# An antibody Fv against a PemK-like protein

The target was a PemK-like protein from Oscillospiraceae, with this sequence: MKIWEIWFAKFPFEEDPSIEKERPVIILNVDPLEVLSVKVTSHKIRNEDEYDIAIEHWQEAGLRKPSVARISKAMFLDNNKFEYKIGTLHDDDKVSIFTKYKEYIERNN

The starting Fv, with VH and VL each numbered sequentially, was: VH: EVQLVESGGGLVQPKGSLKLSCAASGFTFSNLPMNWVRQAPGKGLEWVARISTPNAEHVTYYADSVKDRFTISRDDSQSMLYLQMNNLKTEDTAMYYCVRHPYDYWGQGTSVTVSS VL: DIQMTQSPASLSASVGETVTITCRASGNIDDDLAWFQQKQGKSPQLLVYNADSLEDGVPSRFSGSGSGTQYSLKINSLQPEDFGSYYCQHSFIDPYTFGGGTKLEIK

The predicted pose of the binder on its target:
Amino acid sequence: MKIWEIWFAKFPFEEDPSIEKERPVIILNVDPLEVLSVKVTSHKIRNEDEYDIAIEHWQEAGLRKPSVARISKAMFLDNNKFEYKIGTLHDDDKVSIFTKYKEYIERNN
Amino acid sequence: EVQLVESGGGLVQPKGSLKLSCAASGFTFSNLPMNWVRQAPGKGLEWVARISTPNAEHVTYYADSVKDRFTISRDDSQSMLYLQMNNLKTEDTAMYYCVRHPYDYWGQGTSVTVSS
Amino acid sequence: DIQMTQSPASLSASVGETVTITCRASGNIDDDLAWFQQKQGKSPQLLVYNADSLEDGVPSRFSGSGSGTQYSLKINSLQPEDFGSYYCQHSFIDPYTFGGGTKLEIK
């Protein structure tokens, strides 16, 4: 696993976090024991999610549908949660997502 | 071209054993979870077992009807999926399909008949 | 476990008719639903994934819809090659269970 890769992984379900469903996630950092991951969803950007950002080059990244990175749901996942690699973010999306992630961390730090 | 070719089916007596194989080609086998799905003659589809990828430590999942009797396994270096079936019952009689995640490709199936 | 209840179990229709097959989940499956077609003596084939997305090569007369616990497959203007069995399957949480199937026959 490398930074900017998109993987299919077990991720807590937003409506009921005791349930884990498999979904695409973006890798933002890889540590020996855990991986910083950002939720990817095909649902529309929500008004209450000010850190949602569209993945403009979703098809080139290997996603099957127009997709959103939900920065506010970034979390550390254990290595055993990752099922398979979908692809890698396009360079333009790396920039936009990284910028949004920095904003989120600075405001919530 | 994605191909999944099952083998190892046949006629077996109750309480007997059988090992099914599935040869995969046309994709990176180690990147995807794999499933066995069965269909009894004239009946619907029944999920049997799933095995995850190496990154998920090959975690296995089983239908209650086969738990403790069947063992799913994979050899990623040879792109092979297996189903070891022990203590077979007549209700295990079915066509067994090899299926890759996300269920977009199915093999042609291998027939298993459990009869006295 | 989430159970999938599929209806009708069987359906007779004429070429050119429009039919709808339904699938009810025992709990929310968040659009993680697929539809499969199985022709006599053949392996199942994926038609629809994520409730409403058509698999490549599937004719546009097929459409999926629904949300939450209720989902449907609609087939407009039936063709002779559409007769066979249809199954739904959820992929929300383990185990990924199938519906009981719908056999679509020529009237």

All structures and binding outcomes here were computed, and none was measured.

## Trial 1: VL D32N

With VL D32N, the Fv was predicted to bind far more weakly than the starting design, which stayed as the template. In CDR-L1, D32 had formed a salt bridge with K21 on a target strand. The mutant could not be placed reliably on the target. Asparagine keeps the shape of aspartate without its charge, so the charge was probably what mattered.

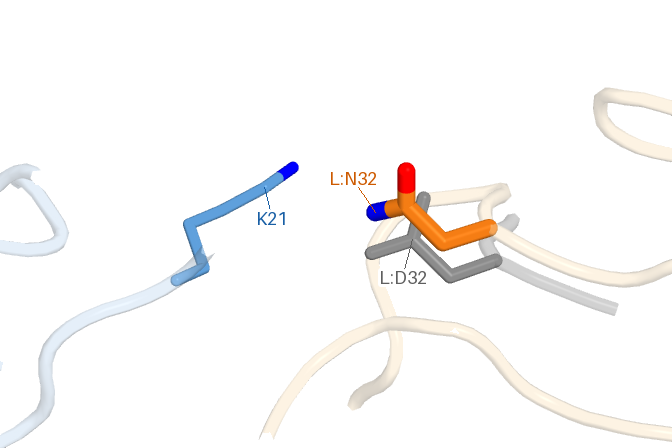
VL D32N beside target K21, with the old side chain in gray, the new one in orange and the target in blue. Each close-up shows one of several predicted models, with close polar atoms joined by dashes; the discussion ignores those that don't recur across predictions.

## Trial 2: VL D30V

The VL D30V mutant was expected to be a much weaker binder and was discarded. D30, also in CDR-L1, had rested against target F13 and paired with the same lysine, K21. No trustworthy complex emerged with valine. It might suit an aromatic neighbour, but it offers a lysine nothing, which suggested that K21 needed both aspartates.

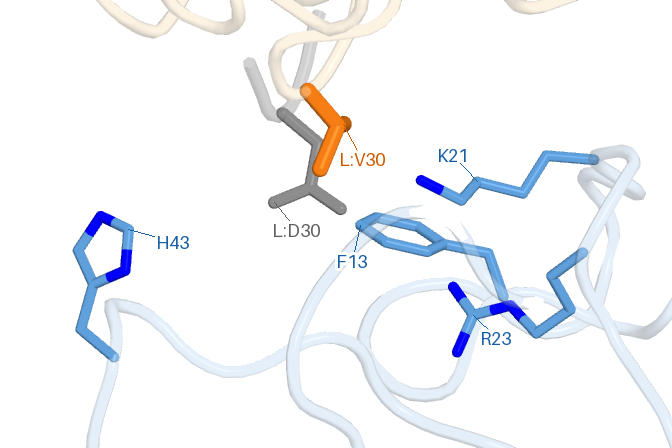
VL D30V with target F13, K21, R23 and H43.

## Trial 3: VL Y49F

VL Y49F left predicted binding about the same, so the tyrosine stayed. This framework residue lay against R64 in a target loop, as did the phenylalanine, while VH H101 picked up a contact with target F8. The ring apparently sufficed without its hydroxyl.

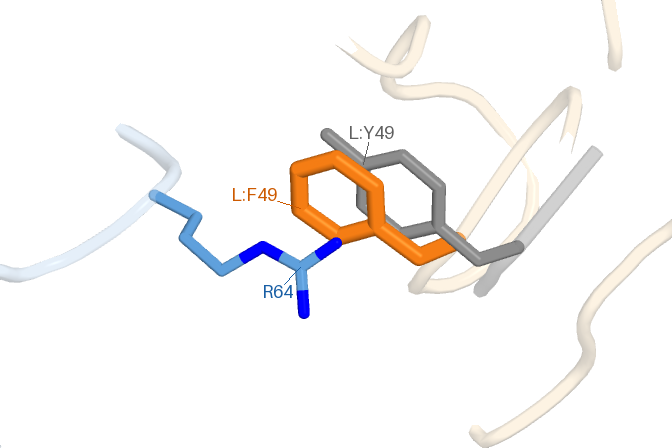
VL Y49F next to target R64.

## Trial 4: VH L32V

The Fv carrying VH L32V was expected to bind about as well as the template and was not adopted. The shorter side chain in CDR-H1 no longer reached target Y84. Elsewhere, VH H101 gained a hydrogen bond to Y84, and VL N28 one to target E15. Either the leucine contact was worth little or these bonds made up for it.

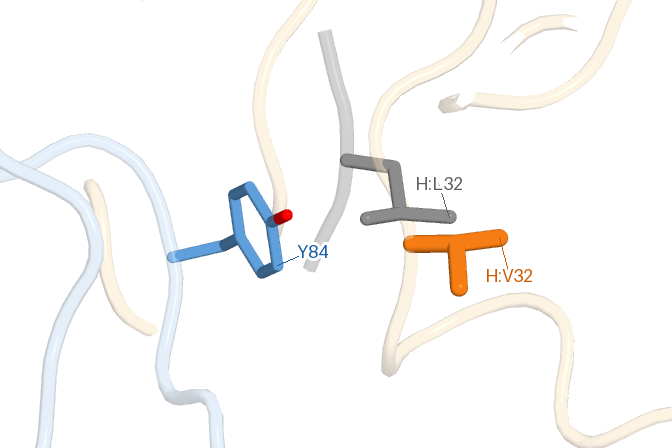
VH L32V near target Y84.

## Trial 5: VL S53G

VL S53G was predicted to bind far more tightly and became the template. The serine in CDR-L2 had hydrogen-bonded to target K65, and glycine gave that up. However, VL N50 now made a backbone hydrogen bond with K65, and VH H101 both touched target F8 and hydrogen-bonded to Y84.

Removing the side chain may have let the loop settle closer to K65. The H101 contacts had each appeared before without benefit, so they were unlikely to be the whole explanation.

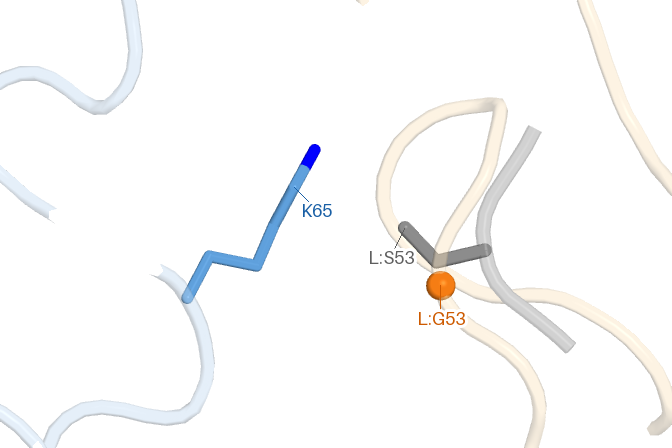
VL S53G beside target K65.

## Trial 6: VL D30F

Much weaker binding was predicted for VL D30F, and the aspartate was kept. In this template, D30 touched target F13, formed salt bridges with K21 and R23, and hydrogen-bonded to H43. Phenylalanine, like valine, gave no dependable binding mode. With small and large hydrophobic residues faring alike, the likeliest cause was the loss of a carboxylate facing a basic patch.

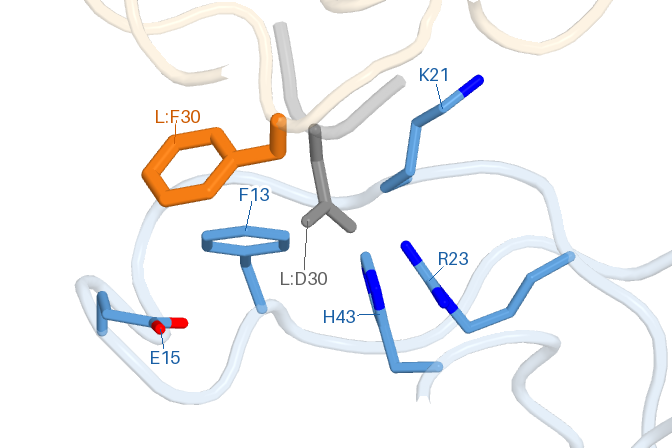
VL D30F among target F13, E15, K21, R23 and H43.

## Trial 7: VH N31Q, VH P54E and VL S91T

Together, VH N31Q, VH P54E and VL S91T were expected to make a stronger binder, and all three entered the template. In CDR-H1, N31 had grazed target Y84, and the longer glutamine brushed E83 as well. VH position 54 in CDR-H2 and VL position 91 in CDR-L3 made no lasting contact before or after, and VL D30 lost its hydrogen bond to target H43. The contacts did not explain the gain, and no single mutation could be credited.

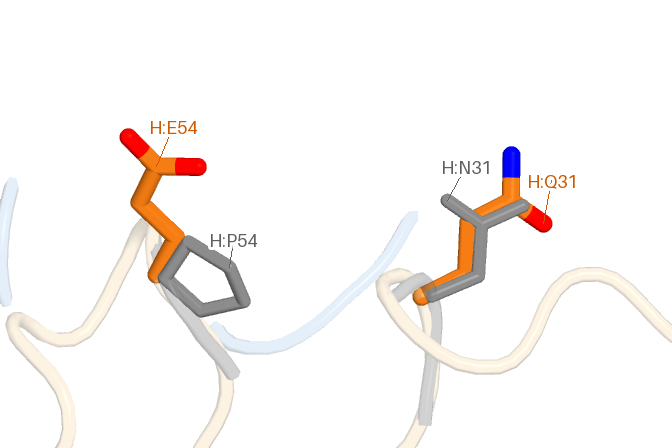
VH N31Q and VH P54E, with no target residue close enough to be drawn.

## Trial 8: VL D94P

VL D94P was predicted to bind more tightly and was carried forward. Neither residue at this CDR-L3 position held on to the target, and the changes came elsewhere. VH R50 gained salt bridges with target E22 and E83, and VH S52 a hydrogen bond to E83. Hydrogen bonds from VH N55 to the target F82 backbone and from the VL D30 backbone to K21 were lost.

Proline may have stiffened the loop, or removing an acid may have freed VH R50 to engage the target's glutamates.

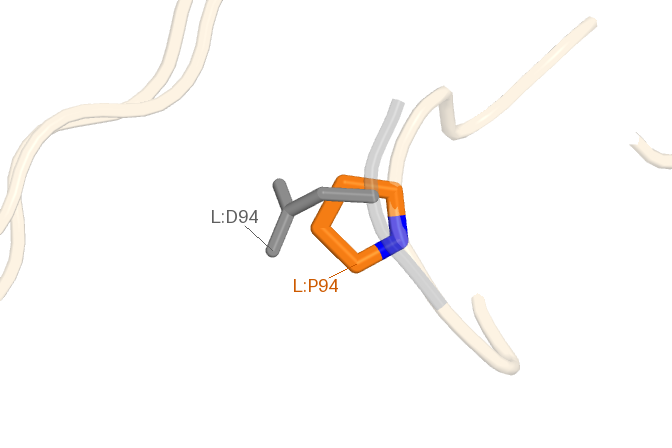
VL D94P, with no target residue within drawing range.

## Trial 9: VL F92V

The VL F92V variant was expected to be a weaker binder and was set aside. F92 in CDR-L3 had nestled against target F13, I19 and K21, and valine kept F13 and K21 but missed I19. VH S52 and A56 also lost their hydrogen bonds to target E83 and F82, although VH N55 regained its own to F82. Valine was probably too small to cover this largely hydrophobic spot.

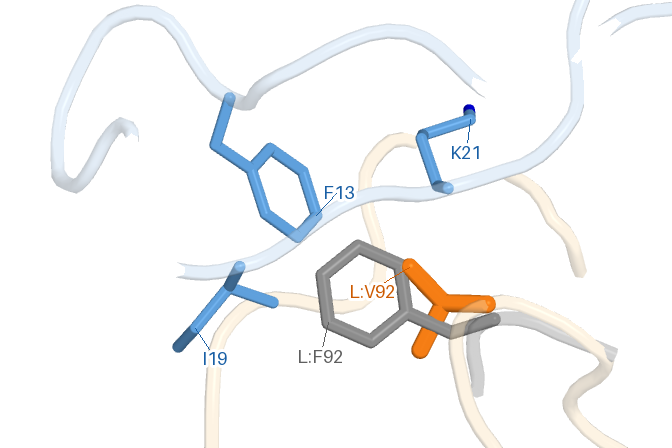
VL F92V against target F13, I19 and K21.

## Trial 10: VH S52D

No real change in binding was predicted for VH S52D, and the template kept its serine. In place of the CDR-H2 hydrogen bond to target E83, aspartate made a salt bridge with K10, but it sat close to the like charges of E22 and E83. VH Y61 lost its hydrogen bond to K10, and VH N55 replaced A56 in bonding to target F82. Attraction and repulsion seemed to cancel.

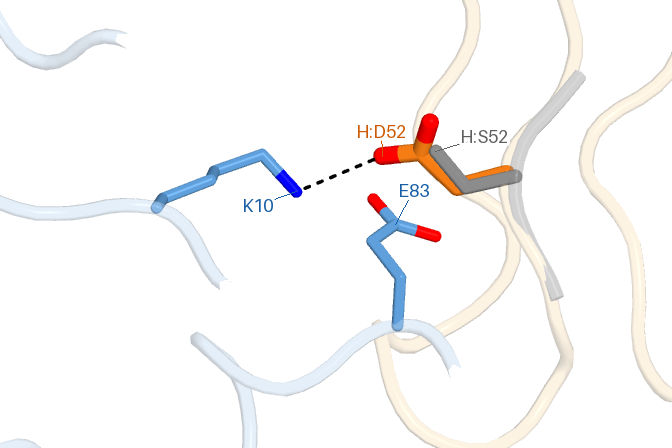
VH S52D with target K10 and E83.

## Trial 11: VL F92Y

With VL F92Y, the Fv was predicted to bind more weakly, so phenylalanine stayed. Tyrosine retained target F13 and K21 but, like valine, lost I19. VL I93 took over from D30 in touching F13, while VH R50 and S52 let go of target E83. Since smaller and larger residues both gave up I19, the site appeared to favor the particular fit of an unsubstituted ring.

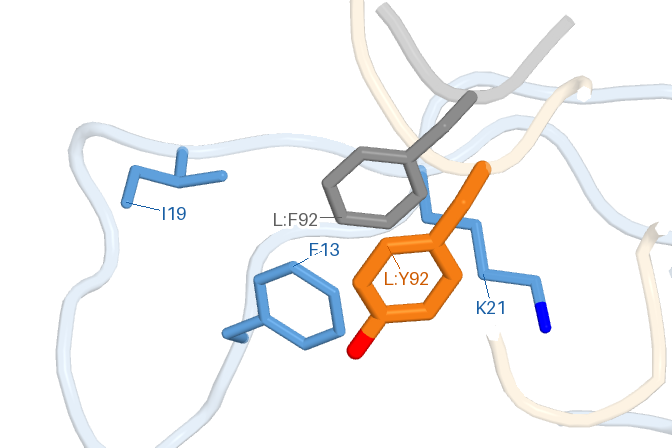
VL F92Y against target F13, I19 and K21.

## Trial 12: VH E54K

Reversing a charge with VH E54K left the expected binding essentially unchanged, and the template was retained. Neither side chain engaged the target consistently. This CDR-H2 position probably faced solvent, where the sign of a charge matters little.

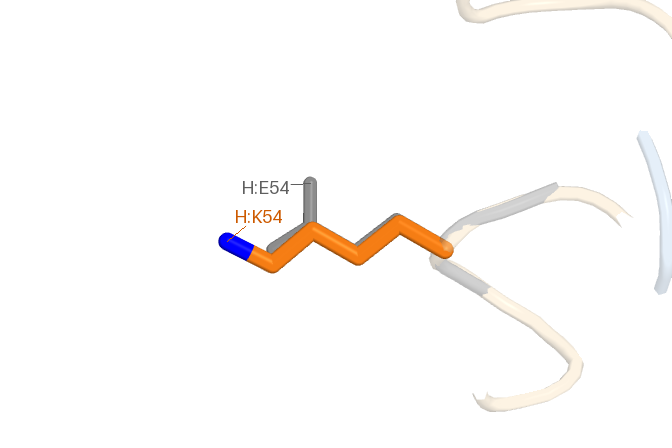
VH E54K, with no target residue near enough to show.

## Trial 13: VH R50F

VH R50F was expected to be a far weaker binder and was dropped. The arginine in CDR-H2 had bridged target E22 and E83, whereas phenylalanine only skimmed E83. The VH S52 hydrogen bond to E83 and the backbone bond between VH A56 and target F82 went too. Leaving the glutamates without their positive partner seemingly loosened the rest of the loop.

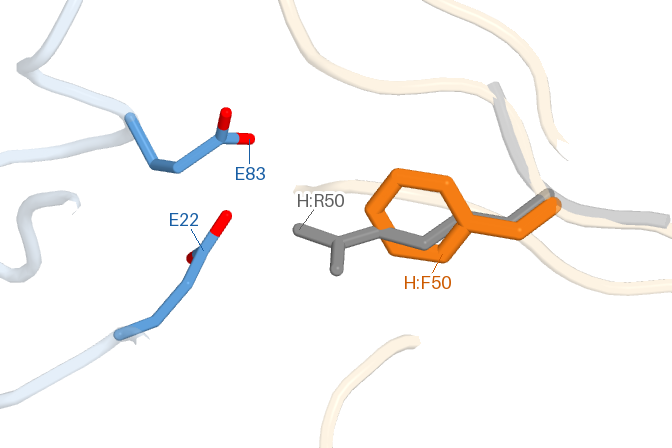
VH R50F facing target E22 and E83.

## Trial 14: VH R50N, VL G53P and VL E55F

The combination of VH R50N, VL G53P and VL E55F was predicted to bind much more weakly, and none was kept. Asparagine lost the salt bridges to target E22 and E83, and phenylalanine lost the one from VL E55 to target R64. Proline did press against target K65, which glycine had hardly reached. VH S52 and T53 lost hydrogen bonds to E83, as did VH Y61 to target K10.

Losing the arginine could have been enough, given the previous trial, but the mutations' effects could not be separated.

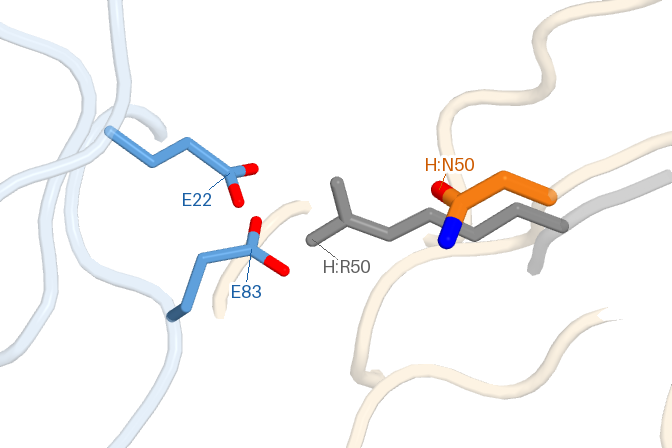
VH R50N facing target E22 and E83.

## Trial 15: VH A56G

For VH A56G, predicted binding was far weaker, and the alanine remained. A56 had leaned on target E83 and made a backbone-to-backbone hydrogen bond with F82. Glycine did neither, and VH S52 and T53 lost hydrogen bonds to E83. VH E54 now paired with target K10, close to the like charges of E22 and E83.

Glycine can make the same backbone bond as alanine, so the missing methyl and added flexibility had probably let CDR-H2 slip out of position.

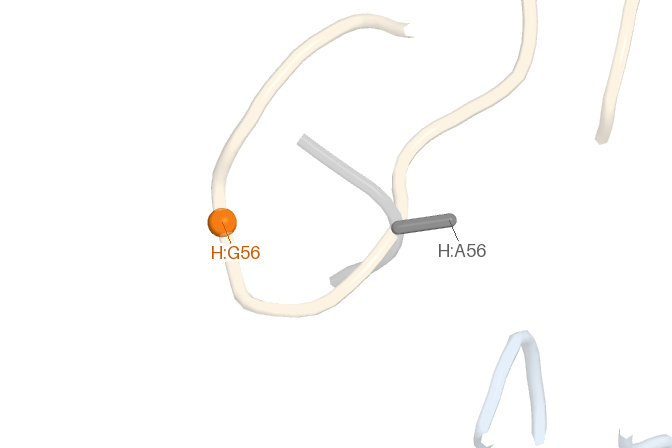
VH A56G, with the old binder laid onto the new pose and no target residue close enough to be drawn.

## Trial 16: VH Q31K, VH E57S and VL N50W

A weaker binder was expected from VH Q31K, VH E57S and VL N50W together, so the template stood. Lysine grazed target Y84 just as glutamine had. Serine only brushed the helical target residue N80, on which the CDR-H2 glutamate had rested. In CDR-L2, tryptophan preserved the asparagine's packing and backbone hydrogen bond with target K65. The thinner N80 contact may have contributed, but the contacts gave no clear culprit.

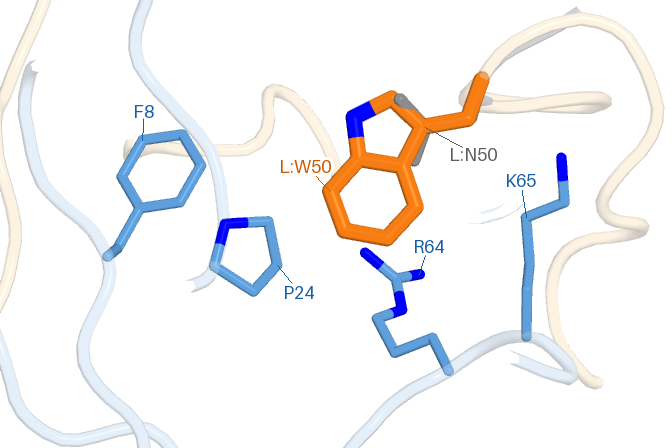
VL N50W with target F8, P24, R64 and K65.

## Trial 17: VH T53M

VH T53M was predicted to bind far more weakly and was not taken forward. This CDR-H2 threonine had lain against target E83, hydrogen-bonding to both its backbone and its side chain. Methionine touched E83 and Y84 but made none of those bonds. VH N55 came away from target W7, and VH A56 from F82 and E83. A long side chain without a hydroxyl probably pushed the loop off the strand.

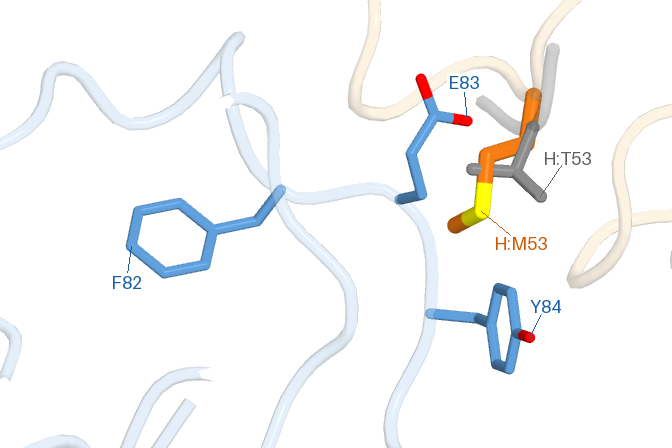
VH T53M beside target F82, E83 and Y84.

## Trial 18: VH P33I, VH E57H and VL D32E

The Fv with VH P33I, VH E57H and VL D32E was expected to be a weaker binder and did not replace the template. In CDR-H1, isoleucine traded the proline's contact with target Y84 for F8 and E83. Histidine still rested on target N80, and glutamate kept the K21 salt bridge while adding packing. The backbone bond from VH A56 to target F82 disappeared. A shift in the VH loops was plausible, though no mutation could be singled out.

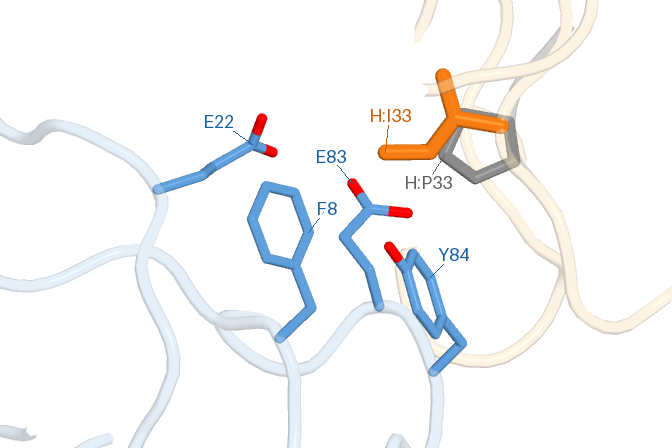
VH P33I among target F8, E22, E83 and Y84.

## The best design and what the target wants

The best design came from trial 8 and carried VH N31Q and P54E with VL S53G, S91T and D94P. It was predicted to bind far more tightly than the starting Fv, with a confidently modelled interface.

Its sequence was: VH: EVQLVESGGGLVQPKGSLKLSCAASGFTFSQLPMNWVRQAPGKGLEWVARISTENAEHVTYYADSVKDRFTISRDDSQSMLYLQMNNLKTEDTAMYYCVRHPYDYWGQGTSVTVSS VL: DIQMTQSPASLSASVGETVTITCRASGNIDDDLAWFQQKQGKSPQLLVYNADGLEDGVPSRFSGSGSGTQYSLKINSLQPEDFGSYYCQHTFIPPYTFGGGTKLEIK

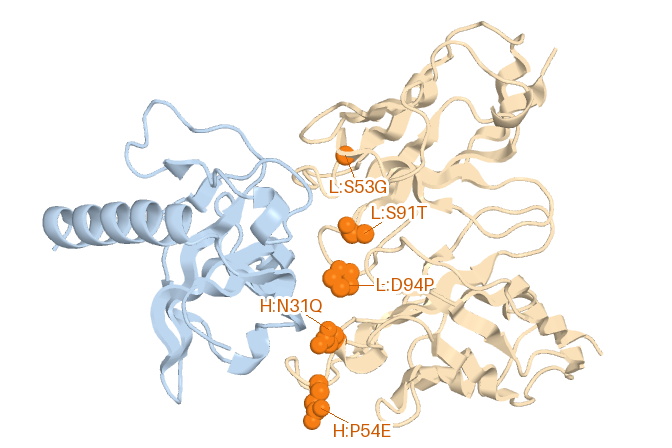
The whole final complex, with the target in pale blue, the binder in pale orange and the side chains that differ from the start as orange spheres.

The predictions favored matching the target's charged patches. Acids at VL 30 and 32 served target K21, with D30 also reaching R23, and arginine at VH 50 served E22 and E83. VL D52 and E55 paired with target K65 and R64, though neither was tested alone.

They also favored a close fit of CDR-H2 along target F82 and E83, with a small hydroxyl-bearing residue at VH 53 and alanine at VH 56. Phenylalanine at VL 92 best covered target F13, I19 and K21. Glycine at VL 53 and proline at VL 94 seemed to help indirectly, by letting other residues engage, while VL 49, VH 32, VH 52 and VH 54 tolerated the single mutations tried.

The changes to avoid, by these predictions, were removing the charge at VL 30, VL 32 or VH 50, putting methionine at VH 53 or glycine at VH 56, and shrinking or hydroxylating VL F92.